The target is a DUF3822 domain-containing protein from Flavobacteriales.

Target sequence: MVTGETEFCAFEGTLLIGWDGERVHWIAVDGDGIAECGVDSEIGQVTALSHRFSSASSVKLSLLRPVCSLMPVAVIDGIESHVLNLQHGPQDQALTHRTFVSDRLGEGLALIEAGHFGSEDFLLKAFPLGQWMSSTLAAIESGMKNARVGGWEHTVRVDVARSRALMMRFDTEALRWCSVTEDLAGDGILYHVVNSFHREGLDPAAAPCRVVFSGGIDKSTPIFQQFERFFDAVELESSQADLAESALLMHLLK

Starting binder sequence: FKPTKEQEKELEERAEIVKYWLTIQHFMSPLISKDATDEEIDKYVDEKVEKFKKIVIKEVFEK

Folding the sequences together gives this model.
């Protein structure tokens, strides 16, 4: 007898889902930690995920490392829909713009991001009650919290993925710079990080700076070794269950 | 449309803040090279600030 005793949807924790434009990243988290995780290369697999996790108590949906802008709420009030085009040039007209506000970064800041054309509709259909969140903003908030208590005048965080890196710099009081780059070859990431200091008239060699790497990177990666030659304190952030590029989603658990 | 003196002051105050944020938080854009000089970056930012001003006038002041 199978009536009323289905075991295929037993998970009752939180499902974290990220879309990077090519693959669907997911992490199932419960009271014991990460129960399961995966990366699916075909968007058709999302329906199977929705059936497997139909009993999840919470589903959080996010874009991974999208084109985004971060601006004070007060200066962009009334023009939020124009901000991405202003900063990044014309976007595809079909993209959905989402705004997320934080008061945890020193003042009221808004992050505006755009969805990829057509690609996120499958997530909305599979998880209609899922909560859209910004894993980018969540990672920035986590970084600011850590920078306030870390004891370093400057903190740099670099999250590395296959085709993009999310970079951010804090002092002890506020976020000072944040950027997403596709310039991953050679010294591209180091160039951008050093330039962020120079644009504010700072010398990264003159002040204590902590660098923390996350994502699909380890201590043998040339970028990590390049930073070790430039900065005195370079760390690799630990994560459970080798999440690699999916680890950014873990910031949504706050 | 001609902004009032008070609107012009508000516009310039917003623009100064936006210029700072655009300068320190430029994301990769197909419109500017990573090899761009500081002068080219400053010109790019100034052009975006002028466009921002036009948007505020049209969408906030003229409504």
């Amino acid at each position: 007898m199978v009536t009323g005793e289905t075991e295929f949807c037993a998970f009752e924790g939180t499902l974290l889902i990220g879309w990077d434009g090519e693959r669907v990243h997911w992490i199932a988290v419960d009271g014991d930690g990460i129960a399961e995780c995966g990366v699916d290369s075909e968007i058709g697999q999302v329906t199977a995920l929705s059936h497997r996790f139909s009993s999840a108590s919470s589903v959080k949906l996010s874009l991974l490392r999208p084109v985004c802008s971060l601006m004070p709420v007060a200066v962009i009030d009334g023009i939020e829909s124009h901000v991405l085009n202003l900063q990044h040039g014309p976007q595809d007209q079909a993209l959905t713009h989402r705004t997320f506000v934080s008061d945890r970064l020193g003042e009221g800041l808004a992050l505006i991001e755009a969805g990829h054309f057509g690609s996120e509709d499958f997530l909305l259909k599979a998880f209609p009650l899922g909560q859209w969140m910004s894993s980018t903003l969540a990672a920035i908030e986590s970084g600011m919290k850590n920078a306030r208590v870390g004891g370093w005048e400057h903190t740099v965080r670099v999250d590395v993925a296959r085709s993009r890196a999310l970079m951010m710099r804090f002092d002890t009081e506020a976020l000072r710079w944040c950027s997403v780059t596709e310039d991953l070859a050679g010294d591209g990431i180091l160039y951008h990080v050093v330039n962020s200091f120079h644009r504010e008239g700072l010398d990264p060699a003159a002040a204590p700076c902590r660098v923390v790497f996350s994502g699909g990177i380890d201590k043998s990666t040339p970028i990590f070794q390049q930073f070790e030659r430039f900065f005195d304190a370079v760390e690799l952030e630990s994560s459970q269950a080798d999440l690699a590029e999916s680890a950014l989603l873990m910031h949504l658990l706050k | 449309f001609k902004p009032t003196k008070e609107q012009e002051k508000e516009l310039e105050e917003r623009a100064e803040i936006v210029k700072y944020w655009l300068t320190i938080q430029h994301f990769m854009s197909p419109l500017i090279s990573k090899d761009a000089t500081d002068e080219e970056i400053d010109k790019y930012v100034d052009e975006k600030v002028e466009k921002f001003k036009k948007i505020v006038i049209k969408e906030v002041f003229e409504k």

All structures and binding effects are model predictions, and experiments might show otherwise.

## Variant 1: Glu59Val

In this model, Glu59Val appears to leave the starting design no better or worse at binding the target. Both side chains rest against target Ile79 and His82 from binder helix 2, suggesting that the charge is dispensable. Binder Val60 also gains contact with target Gly78. The starting design remains the current lead.

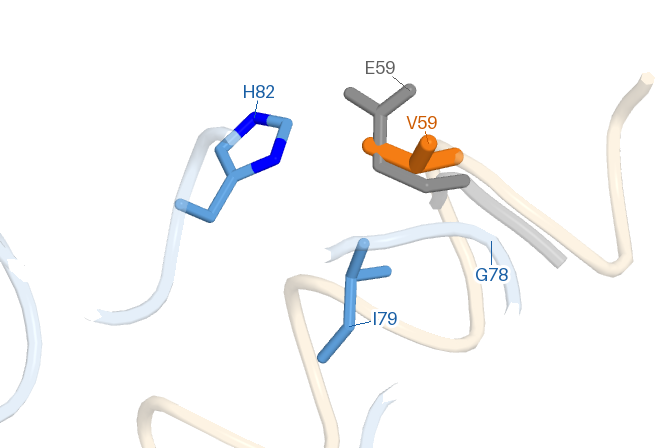
Glu59Val near target Gly78, Ile79 and His82, with the old side chain gray, the new one orange and target residues blue. In every panel, a dashed line is a polar contact in that particular model; the text follows the consensus of the predictions, so the two can differ.

## Variant 2: Asp42Asn

Asp42Asn is predicted to behave as a binder equivalent to the current lead. The helix 2 aspartate only grazes target Arg199, and neutral asparagine makes no lasting contact, so the charge attraction probably contributes little.

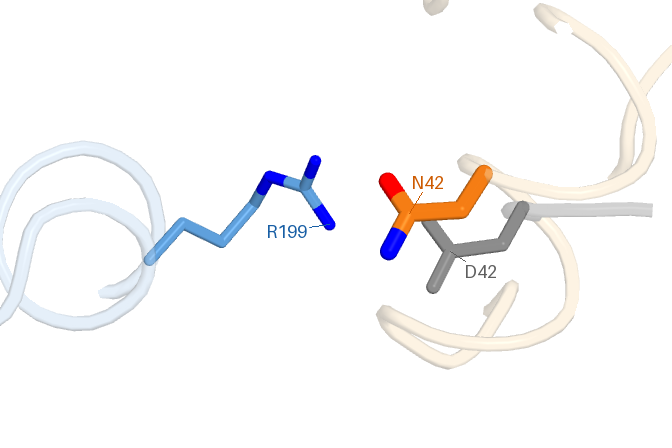
Asp42Asn beside target Arg199.

## Variant 3: Tyr20Lys

For Tyr20Lys, predicted affinity stays level with the current lead. This helix 1 position gives up only a marginal contact with target Arg176. Elsewhere, gains and losses may balance: binder Gln25 moves from target Leu70 to Trp177, binder Val60 reaches target Gly78, and binder Lys51 leaves target Leu86.

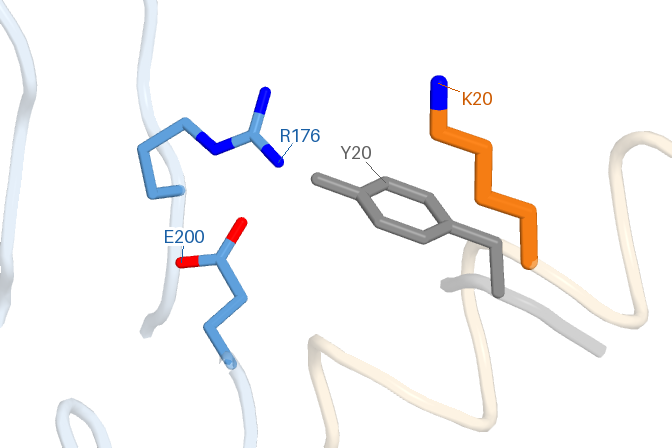
Tyr20Lys with target Arg176 and Glu200.

## Variant 4: Ile17Trp

With Ile17Trp introduced, modelled affinity falls. Tryptophan keeps isoleucine's contacts with target Pro72 and Val75, but binder Val18, Trp21 and Leu22 lose target Val75, Leu70 and Met71, respectively. The bulky ring may prevent helix 1 from seating closely on this hydrophobic patch.

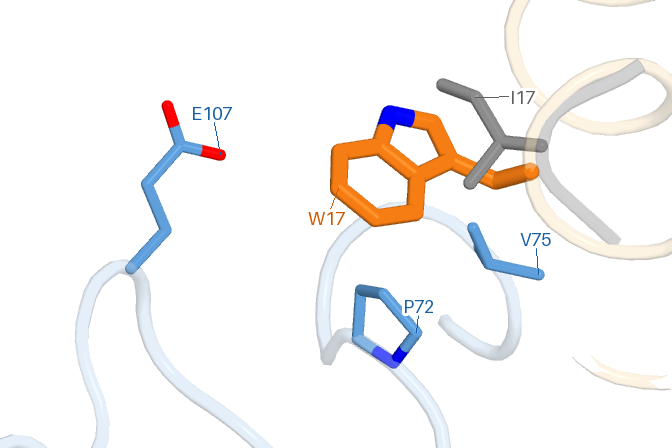
Ile17Trp with target Pro72, Val75 and Glu107.

## Variant 5: Phe52Tyr

In this model, Phe52Tyr appears to make the binder far better at binding the target. The helix 2 phenylalanine lies against target Ile79 and Leu86, whereas tyrosine meets target Val83 and hydrogen-bonds to the backbone of target Val75. Binder Arg14 loses its own bond to that backbone. The added hydroxyl plausibly anchors the ring while preserving hydrophobic packing. This variant becomes the current lead.

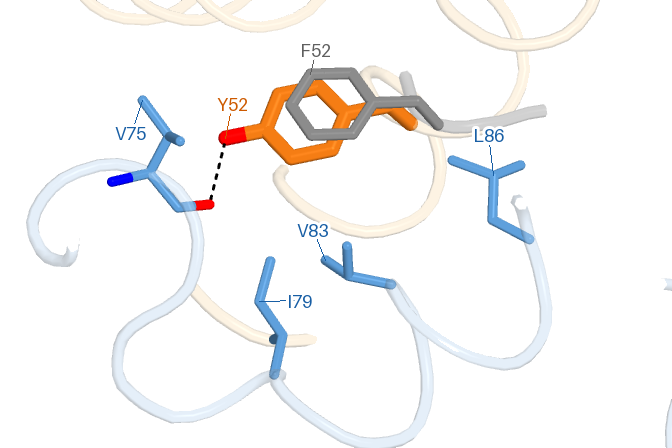
Phe52Tyr among target Val75, Ile79, Val83 and Leu86.

## Variant 6: Phe27Tyr

Phe27Tyr is predicted to be a weaker binder than the current lead. Near the end of helix 1, the ring trades glancing contacts with target Ser179 and Val180 for equally light ones with His192 and Arg199. Binder Tyr52 gains target Ile79, but target Leu175 loses both a backbone hydrogen bond from binder Tyr20 and contact with binder Ile24, which may explain the decline.

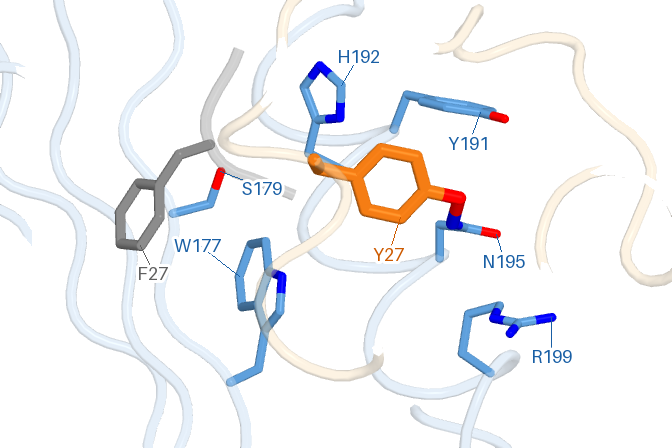
Phe27Tyr near target Ser179, His192 and Arg199, with the old binder overlaid on the new pose.

## Variant 7: Val56Leu

For Val56Leu, computed affinity falls relative to the current lead. Valine in helix 2 brushes target Ile79, while the longer leucine finds no stable partner. Binder Tyr52 exchanges target Val83 for Ile79, and binder Ile24 loses target Leu175. These disturbances may outweigh a new hydrogen bond from binder Arg14 to the target Ala74 backbone.

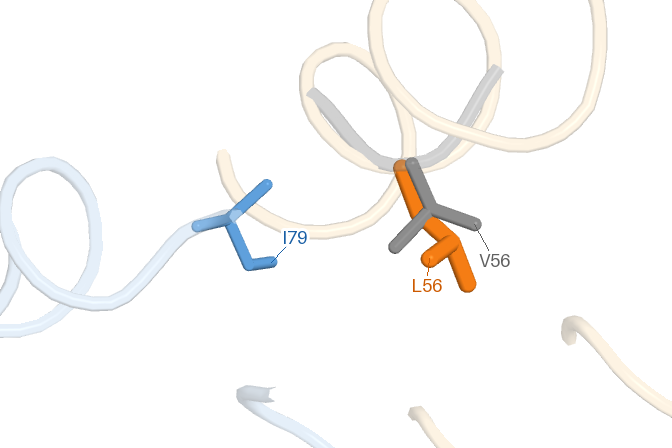
Val56Leu beside target Ile79.

## Variant 8: His26Ser

With His26Ser introduced, expected affinity holds steady. The helix 1 histidine only skims target Trp177, so little is apparently lost when serine makes no persistent contact. Binder Phe27 settles against target Trp177, Ser196 and Arg199, while binder Ile24 leaves target Leu175.

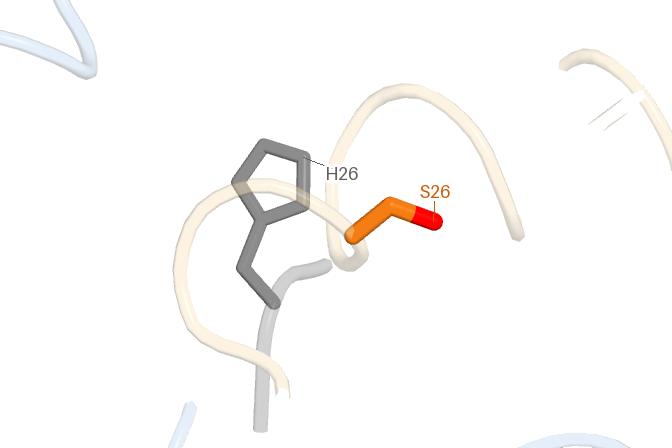
His26Ser, with the old binder overlaid on the new pose and no target residue close enough to draw.

## Variant 9: Lys48Ser

In this model, Lys48Ser appears to leave binding about the same. The helix 2 lysine lies against target Leu86 and hydrogen-bonds to its backbone, whereas serine scarcely reaches it. Either these contacts matter little, or a new backbone hydrogen bond between binder His26 and target Val180 compensates.

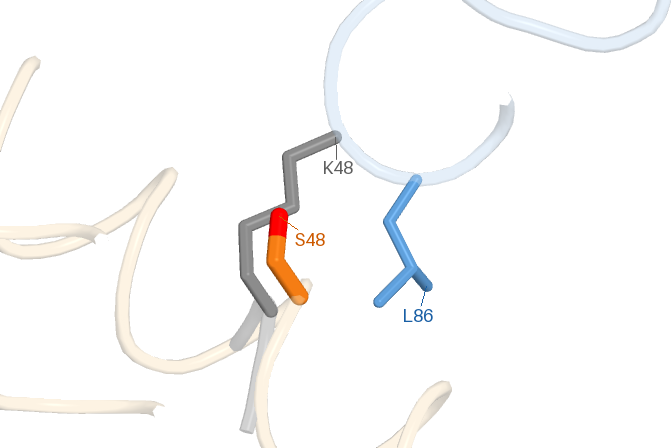
Lys48Ser beside target Leu86.

## Variant 10: Phe27Gly

Phe27Gly behaves as an improved binder in the prediction. Phenylalanine only grazes target Ser179 and Val180, but the glycine backbone hydrogen-bonds to Ser179 and to the backbone of Val180. Binder Lys34 also gains contact with target Val180. Removing the ring probably gives the end of helix 1 the room and flexibility to approach this strand. The current lead now carries Phe52Tyr+Phe27Gly.

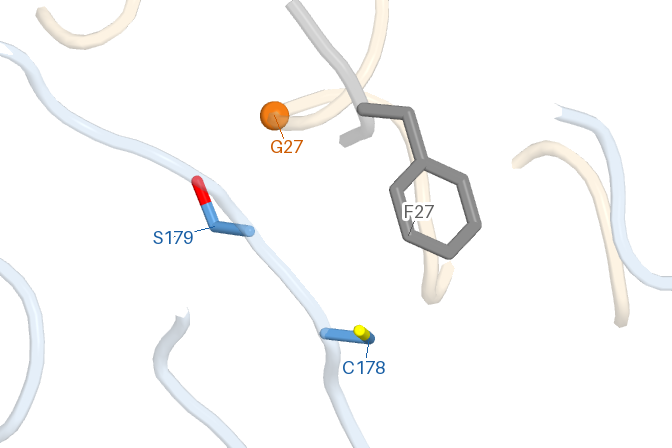
Phe27Gly near target Cys178 and Ser179, with the old binder overlaid on the new pose.

## Variant 11: Val18Leu

For Val18Leu, predicted affinity drops below that of the current lead. Valine in helix 1 touches both target Met71 and Val75, while leucine keeps only Met71, suggesting a poorer fit despite similar chemistry. Binder Met28 gains target Cys68, but binder Lys34 loses target Val180.

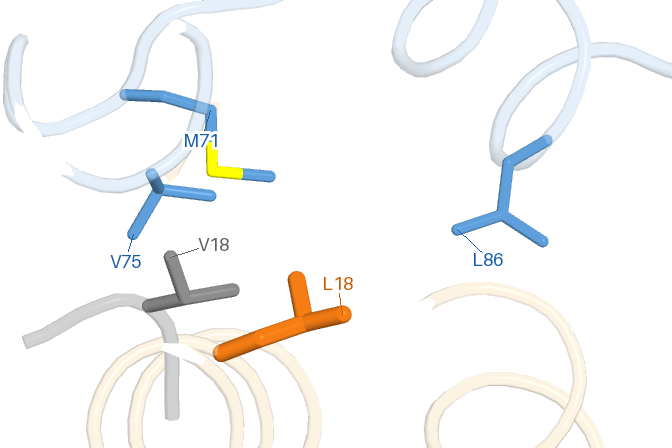
Val18Leu with target Met71, Val75 and Leu86.

## Variant 12: Lys34Glu

With Lys34Glu introduced, modelled affinity holds steady. In the binder's loop, lysine leans on target Val180, whereas glutamate contacts target Thr181 and His192 and hydrogen-bonds to the threonine. The position seems to accept either charge by changing partners.

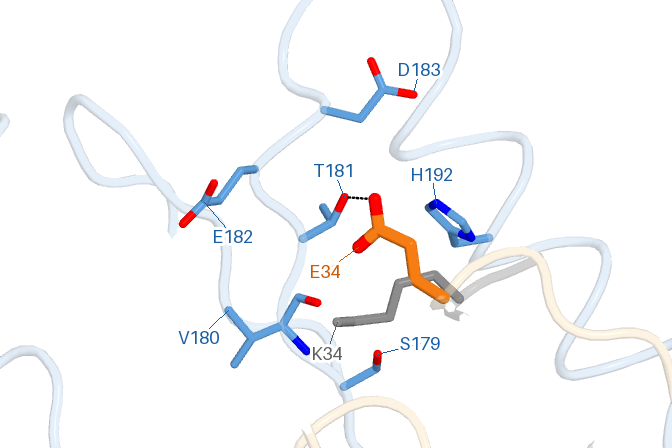
Lys34Glu near target Val180, Thr181 and His192.

## Variant 13: His26Leu

In this model, His26Leu appears to leave the binder far worse at binding the target. In the current lead, histidine lightly touches target Arg199. Leucine instead sits against target Gln87, and the binder shifts position. Binder Tyr20 loses its bond to the target Leu175 backbone, binder Ile24 moves from target Leu175 and Arg176 to Trp177 and Glu200, and binder Met28 also meets Trp177. Since serine is tolerated, albeit before Phe27Gly, the likelier cause is leucine favoring a different fit rather than the loss of histidine.

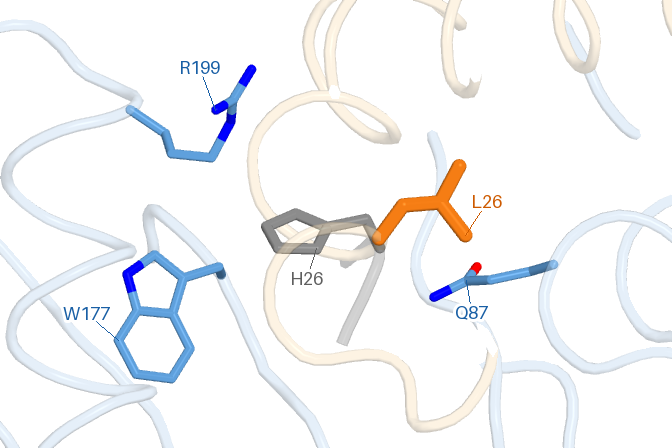
His26Leu with target Gln87, Trp177 and Arg199.

## Variant 14: Lys48His

Lys48His is predicted to bind about as well as the current lead. Histidine stays against target Leu86 but lacks lysine's hydrogen bond to its backbone. Together with Lys48Ser, this suggests that the bond is dispensable.

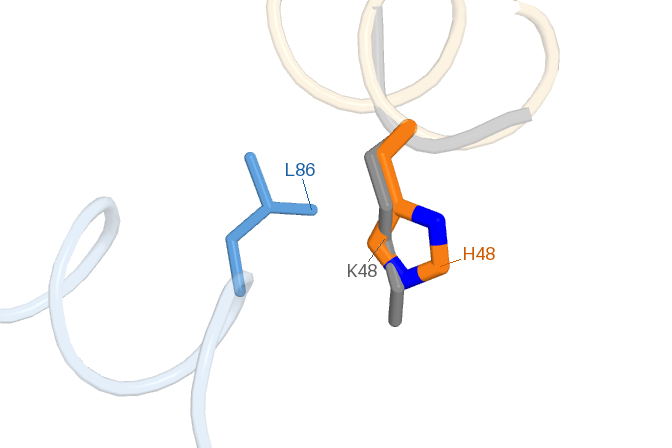
Lys48His beside target Leu86.

## Variant 15: Trp21Tyr

For Trp21Tyr, computed affinity stays level with the current lead. The smaller ring on helix 1 loses target Leu70 but retains Met71, Pro72 and Leu109, which apparently provide enough hydrophobic contact. The substitution is not carried forward.

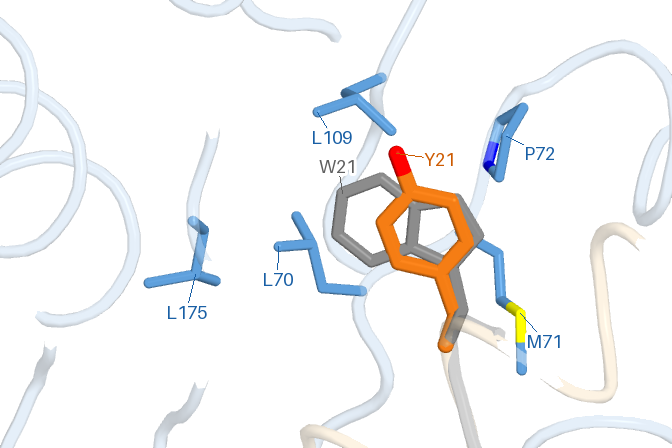
Trp21Tyr among target Leu70, Met71, Pro72 and Leu109.

## Final design and target preferences

The best design overall is Phe52Tyr+Phe27Gly, which is predicted to bind far better than the start.

Final binder sequence: FKPTKEQEKELEERAEIVKYWLTIQHGMSPLISKDATDEEIDKYVDEKVEKYKKIVIKEVFEK

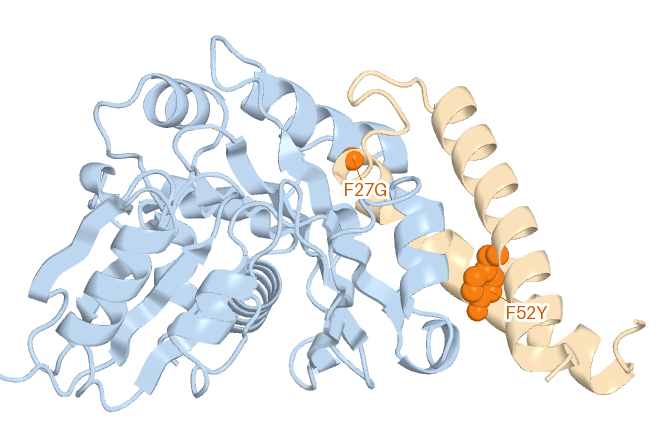
The final complex, with the target pale blue, the binder pale orange and side chains that differ from the start as orange spheres.

The predictions favor a binder that covers the target's hydrophobic surface and hydrogen-bonds to its exposed backbone. The clearest preferences are tyrosine at binder position 52, bonding to target Val75 beside Ile79 and Val83, and glycine at binder position 27, pairing with the target strand at Ser179 and Val180. Against target Met71, Pro72 and Val75, the model favors the binder's compact Ile17 and Val18, with either tryptophan or tyrosine at 21. Binder Ile24, Gln25 and Met28 also supply packing and hydrogen bonds, although their preferences are untested.

Binder positions 20, 34, 42, 48 and 59 tolerate the substitutions tried, and position 26 accepts polar histidine or serine. The predictions disfavor tryptophan at 17, leucine at 18 or 56, tyrosine at 27 and, most strongly, leucine at 26.